# Recognition of a phage tail assembly chaperone by an antibody Fv

A lysine on one helix of the target, a phage tail assembly chaperone from Thalassolituus, reached between the two chains of an antibody Fv and hydrogen-bonded to the backbone of each. Around it lay exposed hydrophobic side chains and acidic groups.

Target sequence: MSEETGKKIGLTIGEDELRFNVSLSAYNNCLNSMTESNKVAPSFNFAIATVHPEDKEKLMVWLDQGLATDIAGHLMTEFRPKVQITVKA

Starting Fv: VH: EVQLLESGGGLVQPGGSLRLSCAASGFIDSFAFMAWVRQAPGKGLEWVSRIYSSDGSTHYADSVKGRFTISRDNSKNTLYLQMNSLRAEDTAVYYCAGQRDDDDDDYSYGSYGYFDHWGQGTLVTVSS VL: DIQMTQSPSSLSASVGDRVTITCRASQSIYNLLAWYQQKPGKAPKLLIYKATSLQTGVPSRFSGSGSGTEFSLTISGLQPDDFATYYCQQSRLHLWTFGQGTKVEIK

Folding the sequences together gives this model.
């Protein structure tokens, strides 16, 4: 990863291409802020914090349609490393 | 701590040009974005222009689009505003401002868009 | 463009008073709102970001509330240092705008 310590993630939402840069701190902040009764606000903040500035207006159109949790979910899934974790007997 | 200092203001005739500079005492690329905000005498604040560190992209208020150009030189830690075709309504104190990306609250590329650092301003007067 | 309307445009208050300044956006800006304090001859100073988050070093008597289109800045227990002009600012779109300002004066 670059010195900015983020993972670049692209999402296609409808016909829009949006660029995000997700750091471990942004991922952890989102995860730590989520509760059973409070998911939309952390998801919204995470999407805003990580979106490329030129794509922000496109993002806001989709956030207006209630996609905050969907977008955050995809970003968090793509951020996680694809590595096996096994228990040693 | 980074300090911002504007220079290059002065008196200019309508239709004239002027270039403002903003020197940073630290690394200018530690800002998520930098911007110019102006304030006409006795009036409120007006955002003028912004440049993002992530890709150098720029945005302008409609009142200055096509006449003003924001730019920066990271090697000189300096932000610029080239002002062309100046009008009387451009008379204002021009502030250099920005958002630092070292906030521990979020990993920020400046998408929240607030100004936590400000210079002291430089006066531009456009009159005959 | 998103227009930001502050009210009142000015108010007079005494030390110790509780004052509330409001800011209305012409369309939803979610929590993308900041509050600034400016004293005569000085640069603005950030007080509140993300509508409700207190900037480091700002006294706790300042608080922000609201979301969507209606926002408030409250000063609980007004101090002599708080007589200034206050601005709200939205950042939802590429074109950022400030409110017209609210001047808080000594009664």
């Amino acid at each position: 990863m670059s010195e900015e310590t983020g993972k670049k993630i692209g999402l296609t939402i409808g016909e829009d291409e949006l660029r995000f840069n997700v750091s471990l701190s942004a991922y952890n902040n989102c995860l730590n802020s989520m509760t059973e009764s409070n998911k939309v606000a952390p998801s919204f903040n995470f999407a805003i914090a990580t979106v490329h500035p030129e794509d922000k207006e496109k993002l806001m159109v989709w956030l207006d349609q209630g996609l905050a949790t969907d977008i955050a979910g995809h970003l968090m899934t793509e951020f996680r490393p694809k590595v096996q974790i096994t228990v040693k007997a | 701590e980074v300090q911002l200092l504007e220079s290059g203001g002065g008196l200019v005739q309508p239709g004239g040009s002027l270039r403002l500079s903003c020197a940073a005492s630290g690394f200018i690329d530690s800002f998520a974005f930098m911007a110019w905000v102006r304030q006409a005498p006795g009036k409120g604040l007006e955002w003028v222009s912004r440049i993002y560190s992530s890709d150098g992209s720029t945005h302008y208020a409609d009142s200055v689009k096509g006449r003003f150009t924001i730019s920066r030189d990271n090697s000189k830690n300096t932000l610029y505003l080239q002002m062309n075709s100046l009008r009387a309504e451009d008379t204002a104190v021009y502030y250099c401002a920005g958002q630092r990306d070292d906030d521990d609250d979020d990993y920020s590329y400046g998408s929240y868009g607030y100004f936590d650092h400000w210079g002291q301003g430089t006066l531009v007067t456009v009159s005959s | 463009d998103i227009q930001m309307t502050q009210s009142p445009s000015s108010l007079s208050a005494s030390v110790g008073d509780r004052v509330t300044i409001t800011c209305r956006a012409s369309q939803s800006i979610y929590n993308l709102l900041a509050w600034y304090q400016q004293k005569p001859g000085k640069a603005p100073k950030l007080l509140i970001y993300k509508a409700t988050s207190l900037q480091t070093g700002v006294p706790s008597r300042f608080s922000g509330s609201g979301s969507g289109t209606e926002f408030s800045l409250t000063i609980s227990g007004l101090q002599p240092d708080d007589f200034a002009t206050y601005y709200c600012q939205q950042s939802r779109l590429h074109l950022w705008t400030f409110g017209q300002g609210t001047k808080v004066e000594i009664k």

All structures and effects described here were computed from models of the interface, not measured. Numbering is sequential along each chain, and antibody residues are marked heavy or light.

That lysine was target Lys56. In the starting design, the light chain covered nearby target Phe44, Glu57, Met60 and Asp64, while CDR-H3 lay across target Ile48 and Ala49 and CDR-H2 met target His52, Pro53 and Glu54. Each candidate was made from, and compared with, the working design, the best found up to that point.

## The central lysine and the heavy-chain margins

Light S91A, in CDR-L3, made the modelled interaction much weaker. Light Ser91 had bonded to target Lys56 through its backbone, which alanine also possesses, yet the candidate could not be placed reliably on the target. The contacts did not explain the loss.

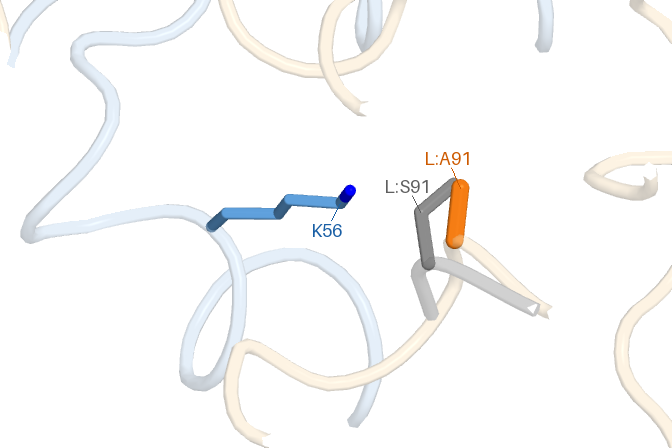
Light S91A is overlaid on the earlier pose beside target Lys56, with the old side chain gray, the new one orange and the target blue. These views use one predicted model apiece and draw its polar contacts as dashes; the discussion ignores those that don't recur across predictions.

Heavy T58N, in CDR-H2, left predicted affinity about level. Neither side chain touched the target consistently, although heavy Asp55 stopped resting against target His52. Like every candidate that merely matched the working design, it was set aside.

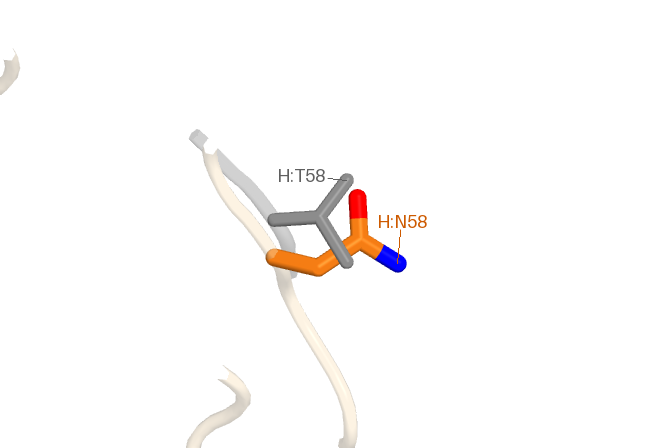
Heavy T58N is shown with no target residue near enough to draw.

With heavy Y107P, in CDR-H3, the modelled interaction was essentially unchanged. Tyrosine had leaned on target Ser23, whereas proline only grazed target Ser23, Ser25 and Ala26, and light Leu32 lost its contact with target Met60. The aromatic ring apparently contributed little against these small residues.

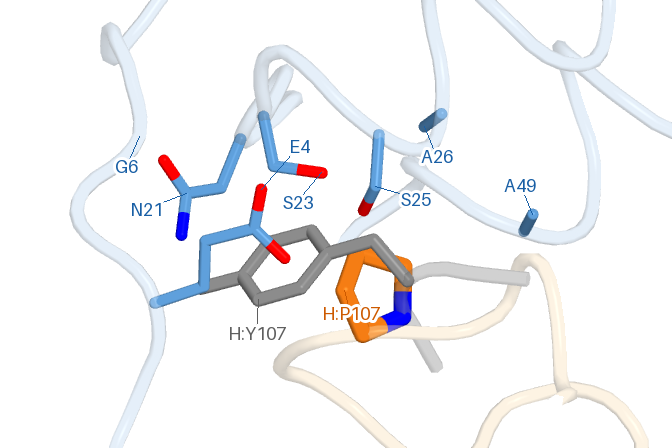
Heavy Y107P is shown near target Ser23, Ser25, Ala26 and Ala49.

## Along the acidic helix

Predicted affinity fell steeply when heavy S108Y, light R92N and light H94G were combined. In CDR-H3, heavy Ser108 had scarcely reached target Ala49. In CDR-L3, light Arg92 had lain against target Met60 and formed a salt bridge with target Asp64, while light His94 had contacted target Glu57 through packing and a backbone hydrogen bond. No dependable pose emerged. Removing the arginine was a plausible cause, but the mutations could not be separated.

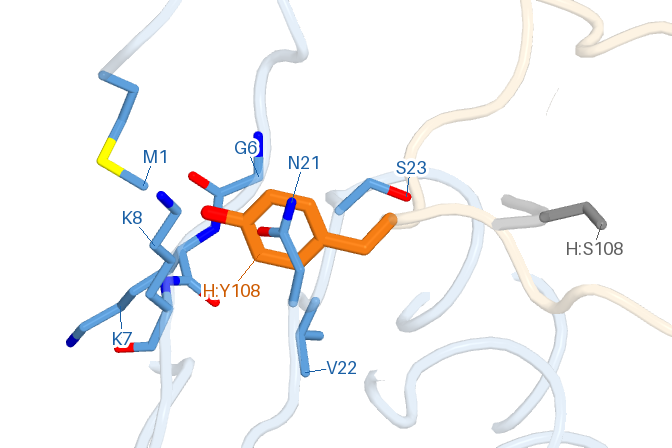
Heavy S108Y is overlaid on the earlier pose near target Lys7, Lys8, Asn21, Val22 and Ser23.

Heavy S54D made no appreciable difference to predicted affinity. This CDR-H2 position exchanged a glancing contact with target Pro53 for one with target His52, and light Leu93 ceased packing against target Glu57. The added charge was probably too peripheral to matter.

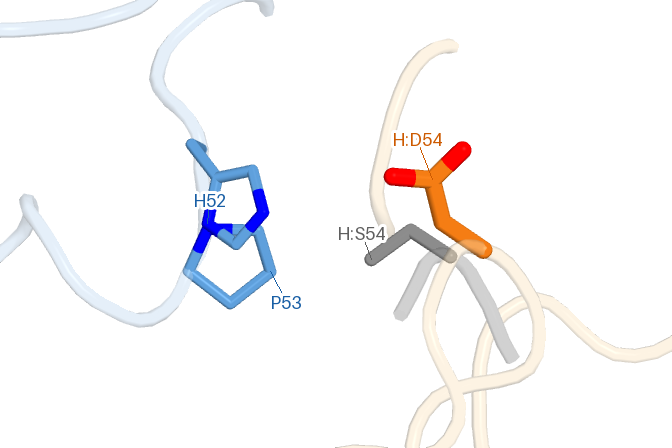
Heavy S54D is shown beside target His52 and Pro53.

The modelled interaction also held steady with heavy S57N, in the same loop. Asparagine, like serine, sat against target Glu54 and hydrogen-bonded to it, suggesting that either small donor suited the carboxylate.

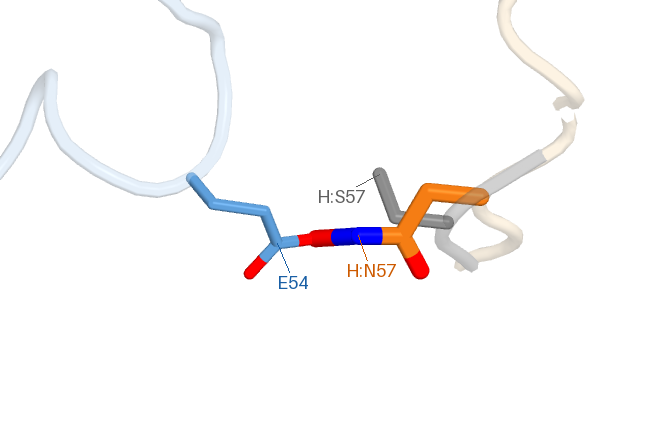
Heavy S57N is shown with target Glu54.

Light R92P caused a large fall in predicted affinity. Arginine had offered a long aliphatic stem to target Met60 and a positive tip to target Asp64, and with proline the complex had no well-defined pose. Losing this pairing probably mattered, although proline also restricts the backbone and might have distorted CDR-L3.

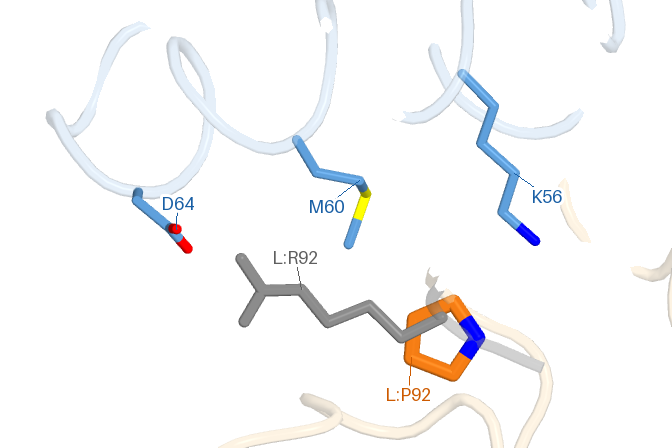
Light R92P is overlaid on the earlier pose with target Lys56, Met60 and Asp64.

Light L93T, one position along, made the modelled interaction stronger, and this candidate became the working design. Leucine had pressed against target Glu57, which threonine only brushed. A smaller, polar residue may have been a better neighbour for a carboxylate, which is costly to shield from water with hydrocarbon.

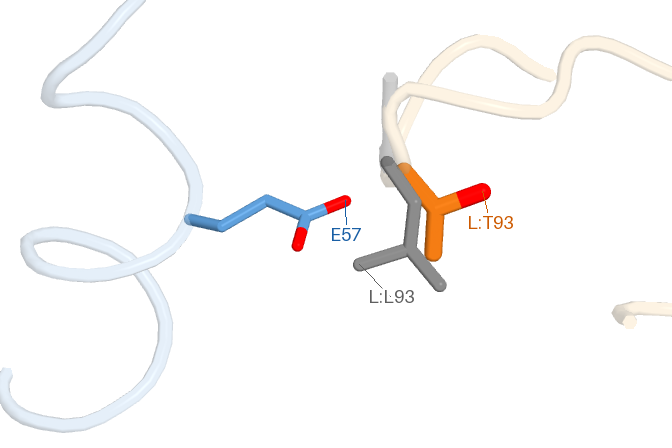
Light L93T is shown beside target Glu57.

## The surface beneath CDR-H3

Predicted affinity rose with heavy Y112F, which was carried forward. The tyrosine had hydrogen-bonded to the backbone of target Asn45 and covered target Ile48 and Ala49. Phenylalanine gave up the bond and packed against all of these residues. A hydroxyl must shed water to enter an interface, and this one's bond may not have repaid that cost.

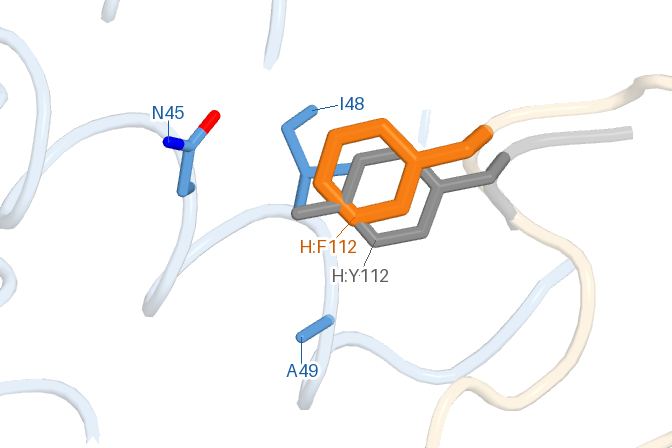
Heavy Y112F is shown against target Asn45, Ile48 and Ala49.

Together, heavy Y107D, heavy S111G and light S91A strengthened the modelled interaction, and all three entered the working design. Heavy residue 107 remained marginal, skimming target Ile48 and Ala49 instead of target Ser23, Ser25 and Ala49. Heavy Gly111 lost serine's packing against target Ile48, but both it and light Ala91 retained their backbone bonds to target Lys56.

Elsewhere, heavy Asp106 gained packing and a hydrogen bond with target Asn29, and heavy Ser108 bonded to target Ala49, backbone to backbone. CDR-H3 may have settled more closely, though no single mutation could be credited. Light S91A had been very damaging alone, so its effect evidently depended on the surrounding sequence.

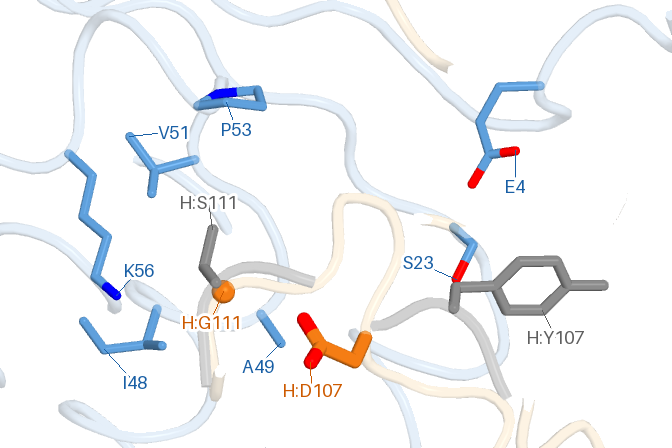
Heavy Y107D and S111G are shown with target Ser23, Ile48, Ala49 and Lys56.

Heavy D106M left predicted affinity much as it was. Aspartate had contacted target Ala26 and hydrogen-bonded to target Asn29, whereas methionine rested on target Ser25. The recently gained bond thus seemed dispensable, or else the new packing offset its loss.

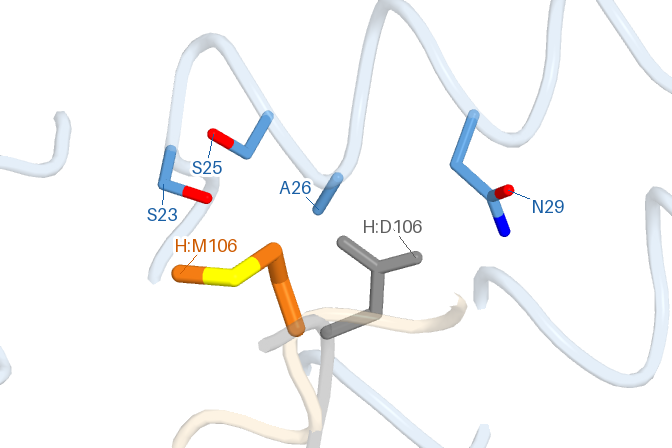
Heavy D106M is shown near target Ser23, Ser25, Ala26 and Asn29.

## CDR-L3 and the outer heavy-chain loops

A candidate carrying heavy D29M, heavy H59N and light R92N had a far weaker modelled interaction. Heavy Asp29, in CDR-H1, had touched target Met1, and heavy His59, in CDR-H2, had only just reached target Glu54. Light Arg92 had still engaged target Met60 and Asp64. The new pose was too uncertain to interpret. Suspicion again fell on replacing arginine with short, neutral asparagine, although that mutation was never tested alone.

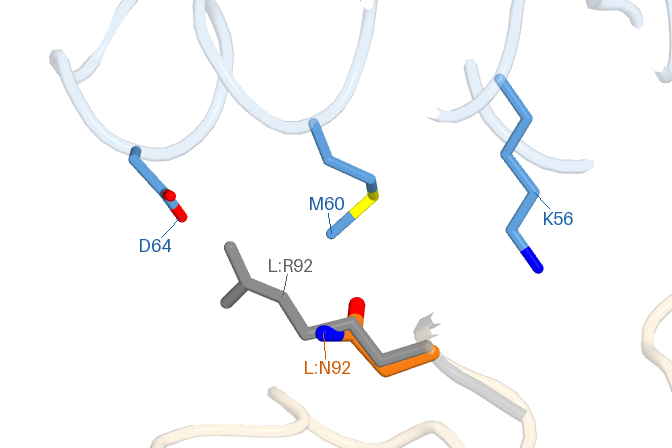
Light R92N is overlaid on the earlier pose beside target Lys56, Met60 and Asp64.

Predicted affinity hardly moved with light H94Y. Tyrosine lost histidine's packing against target Glu57 but preserved the backbone hydrogen bond, suggesting that the main chain mattered more here than the choice of ring.

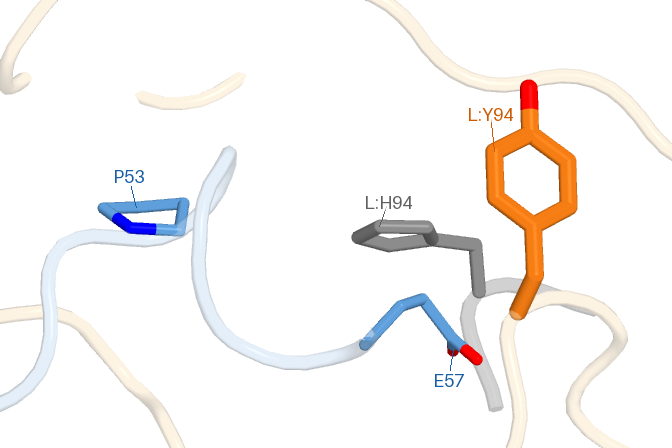
Light H94Y is shown with target Pro53 and Glu57.

## Along CDR-H3

Heavy G111Y weakened the modelled interaction sharply. Glycine's backbone bond to target Lys56 disappeared, and the pose shifted, with tyrosine bonding to target Asn45 and lying across target Asn45, Ile48 and Ala49. Heavy Tyr109 gained hydrogen bonds to target Asn21 and Ala49, as did heavy Gly110 to target Ile48. However, heavy Ser108 lost its bond to target Ala49, and heavy Asp55 and Asp106 lost their packing against target His52 and Asn29, respectively. The bulky ring probably forced the loop into a poorer fit, despite the new contacts.

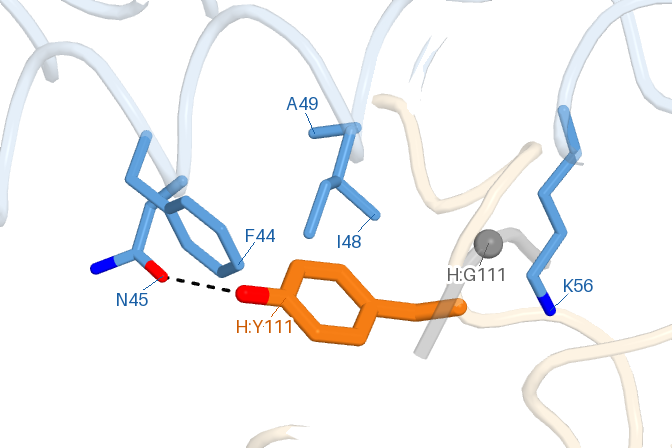
Heavy G111Y is shown among target Phe44, Asn45, Ile48, Ala49 and Lys56.

Heavy D105P brought no clear change in predicted affinity. Aspartate had hydrogen-bonded to target Ser25, while proline made no lasting contact. Water may readily have replaced such a bond at the edge of the site.

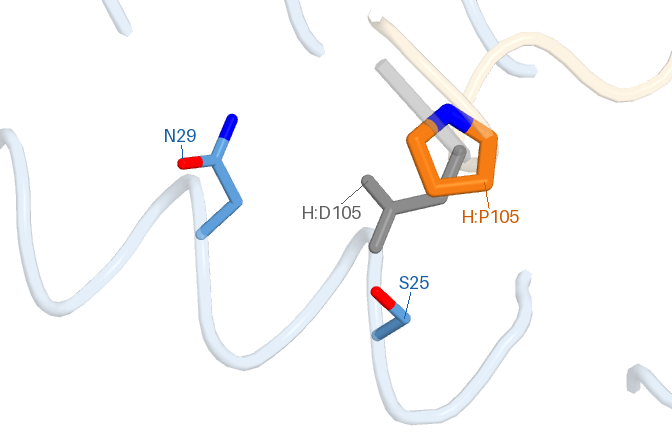
Heavy D105P is shown near target Ser25 and Asn29.

## The interface as a whole

The best design combined heavy Y107D, S111G and Y112F with light S91A and L93T. Its interface was confidently modelled, and its predicted affinity stood far above that of the starting Fv.

Final Fv: VH: EVQLLESGGGLVQPGGSLRLSCAASGFIDSFAFMAWVRQAPGKGLEWVSRIYSSDGSTHYADSVKGRFTISRDNSKNTLYLQMNSLRAEDTAVYYCAGQRDDDDDDDSYGGFGYFDHWGQGTLVTVSS VL: DIQMTQSPSSLSASVGDRVTITCRASQSIYNLLAWYQQKPGKAPKLLIYKATSLQTGVPSRFSGSGSGTEFSLTISGLQPDDFATYYCQQARTHLWTFGQGTKVEIK

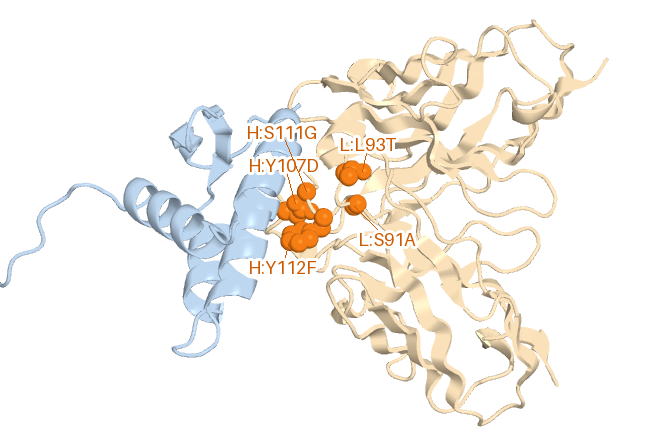
The final complex is shown with the target pale blue, the binder pale orange and side chains that differ from the start as orange spheres.

The predictions favored a binder that met target Lys56 with backbone and covered the hydrophobic surface around it. Small residues served at heavy 111 and light 91, although alanine at the latter succeeded only alongside other mutations. Phenylalanine at heavy 112 suited target Ile48 and Ala49, and a long, positive arginine at light 92 spanned target Met60 and Asp64. Beside target Glu57, small, polar threonine was preferred to leucine at light 93.

Other positions supported the modelled interface but were never varied. Light Tyr30 and Leu32 covered target Phe44 and Met60, light Asn31 bonded to target Asn45, and heavy Tyr52 and Tyr109 lay against target Pro53.

Mutations at heavy 54, 57, 58 and 105 to 107, or at light 94, offered little individually. The predictions argued chiefly against placing bulk at heavy 111, introducing alanine at light 91 on its own, and giving up the arginine at light 92.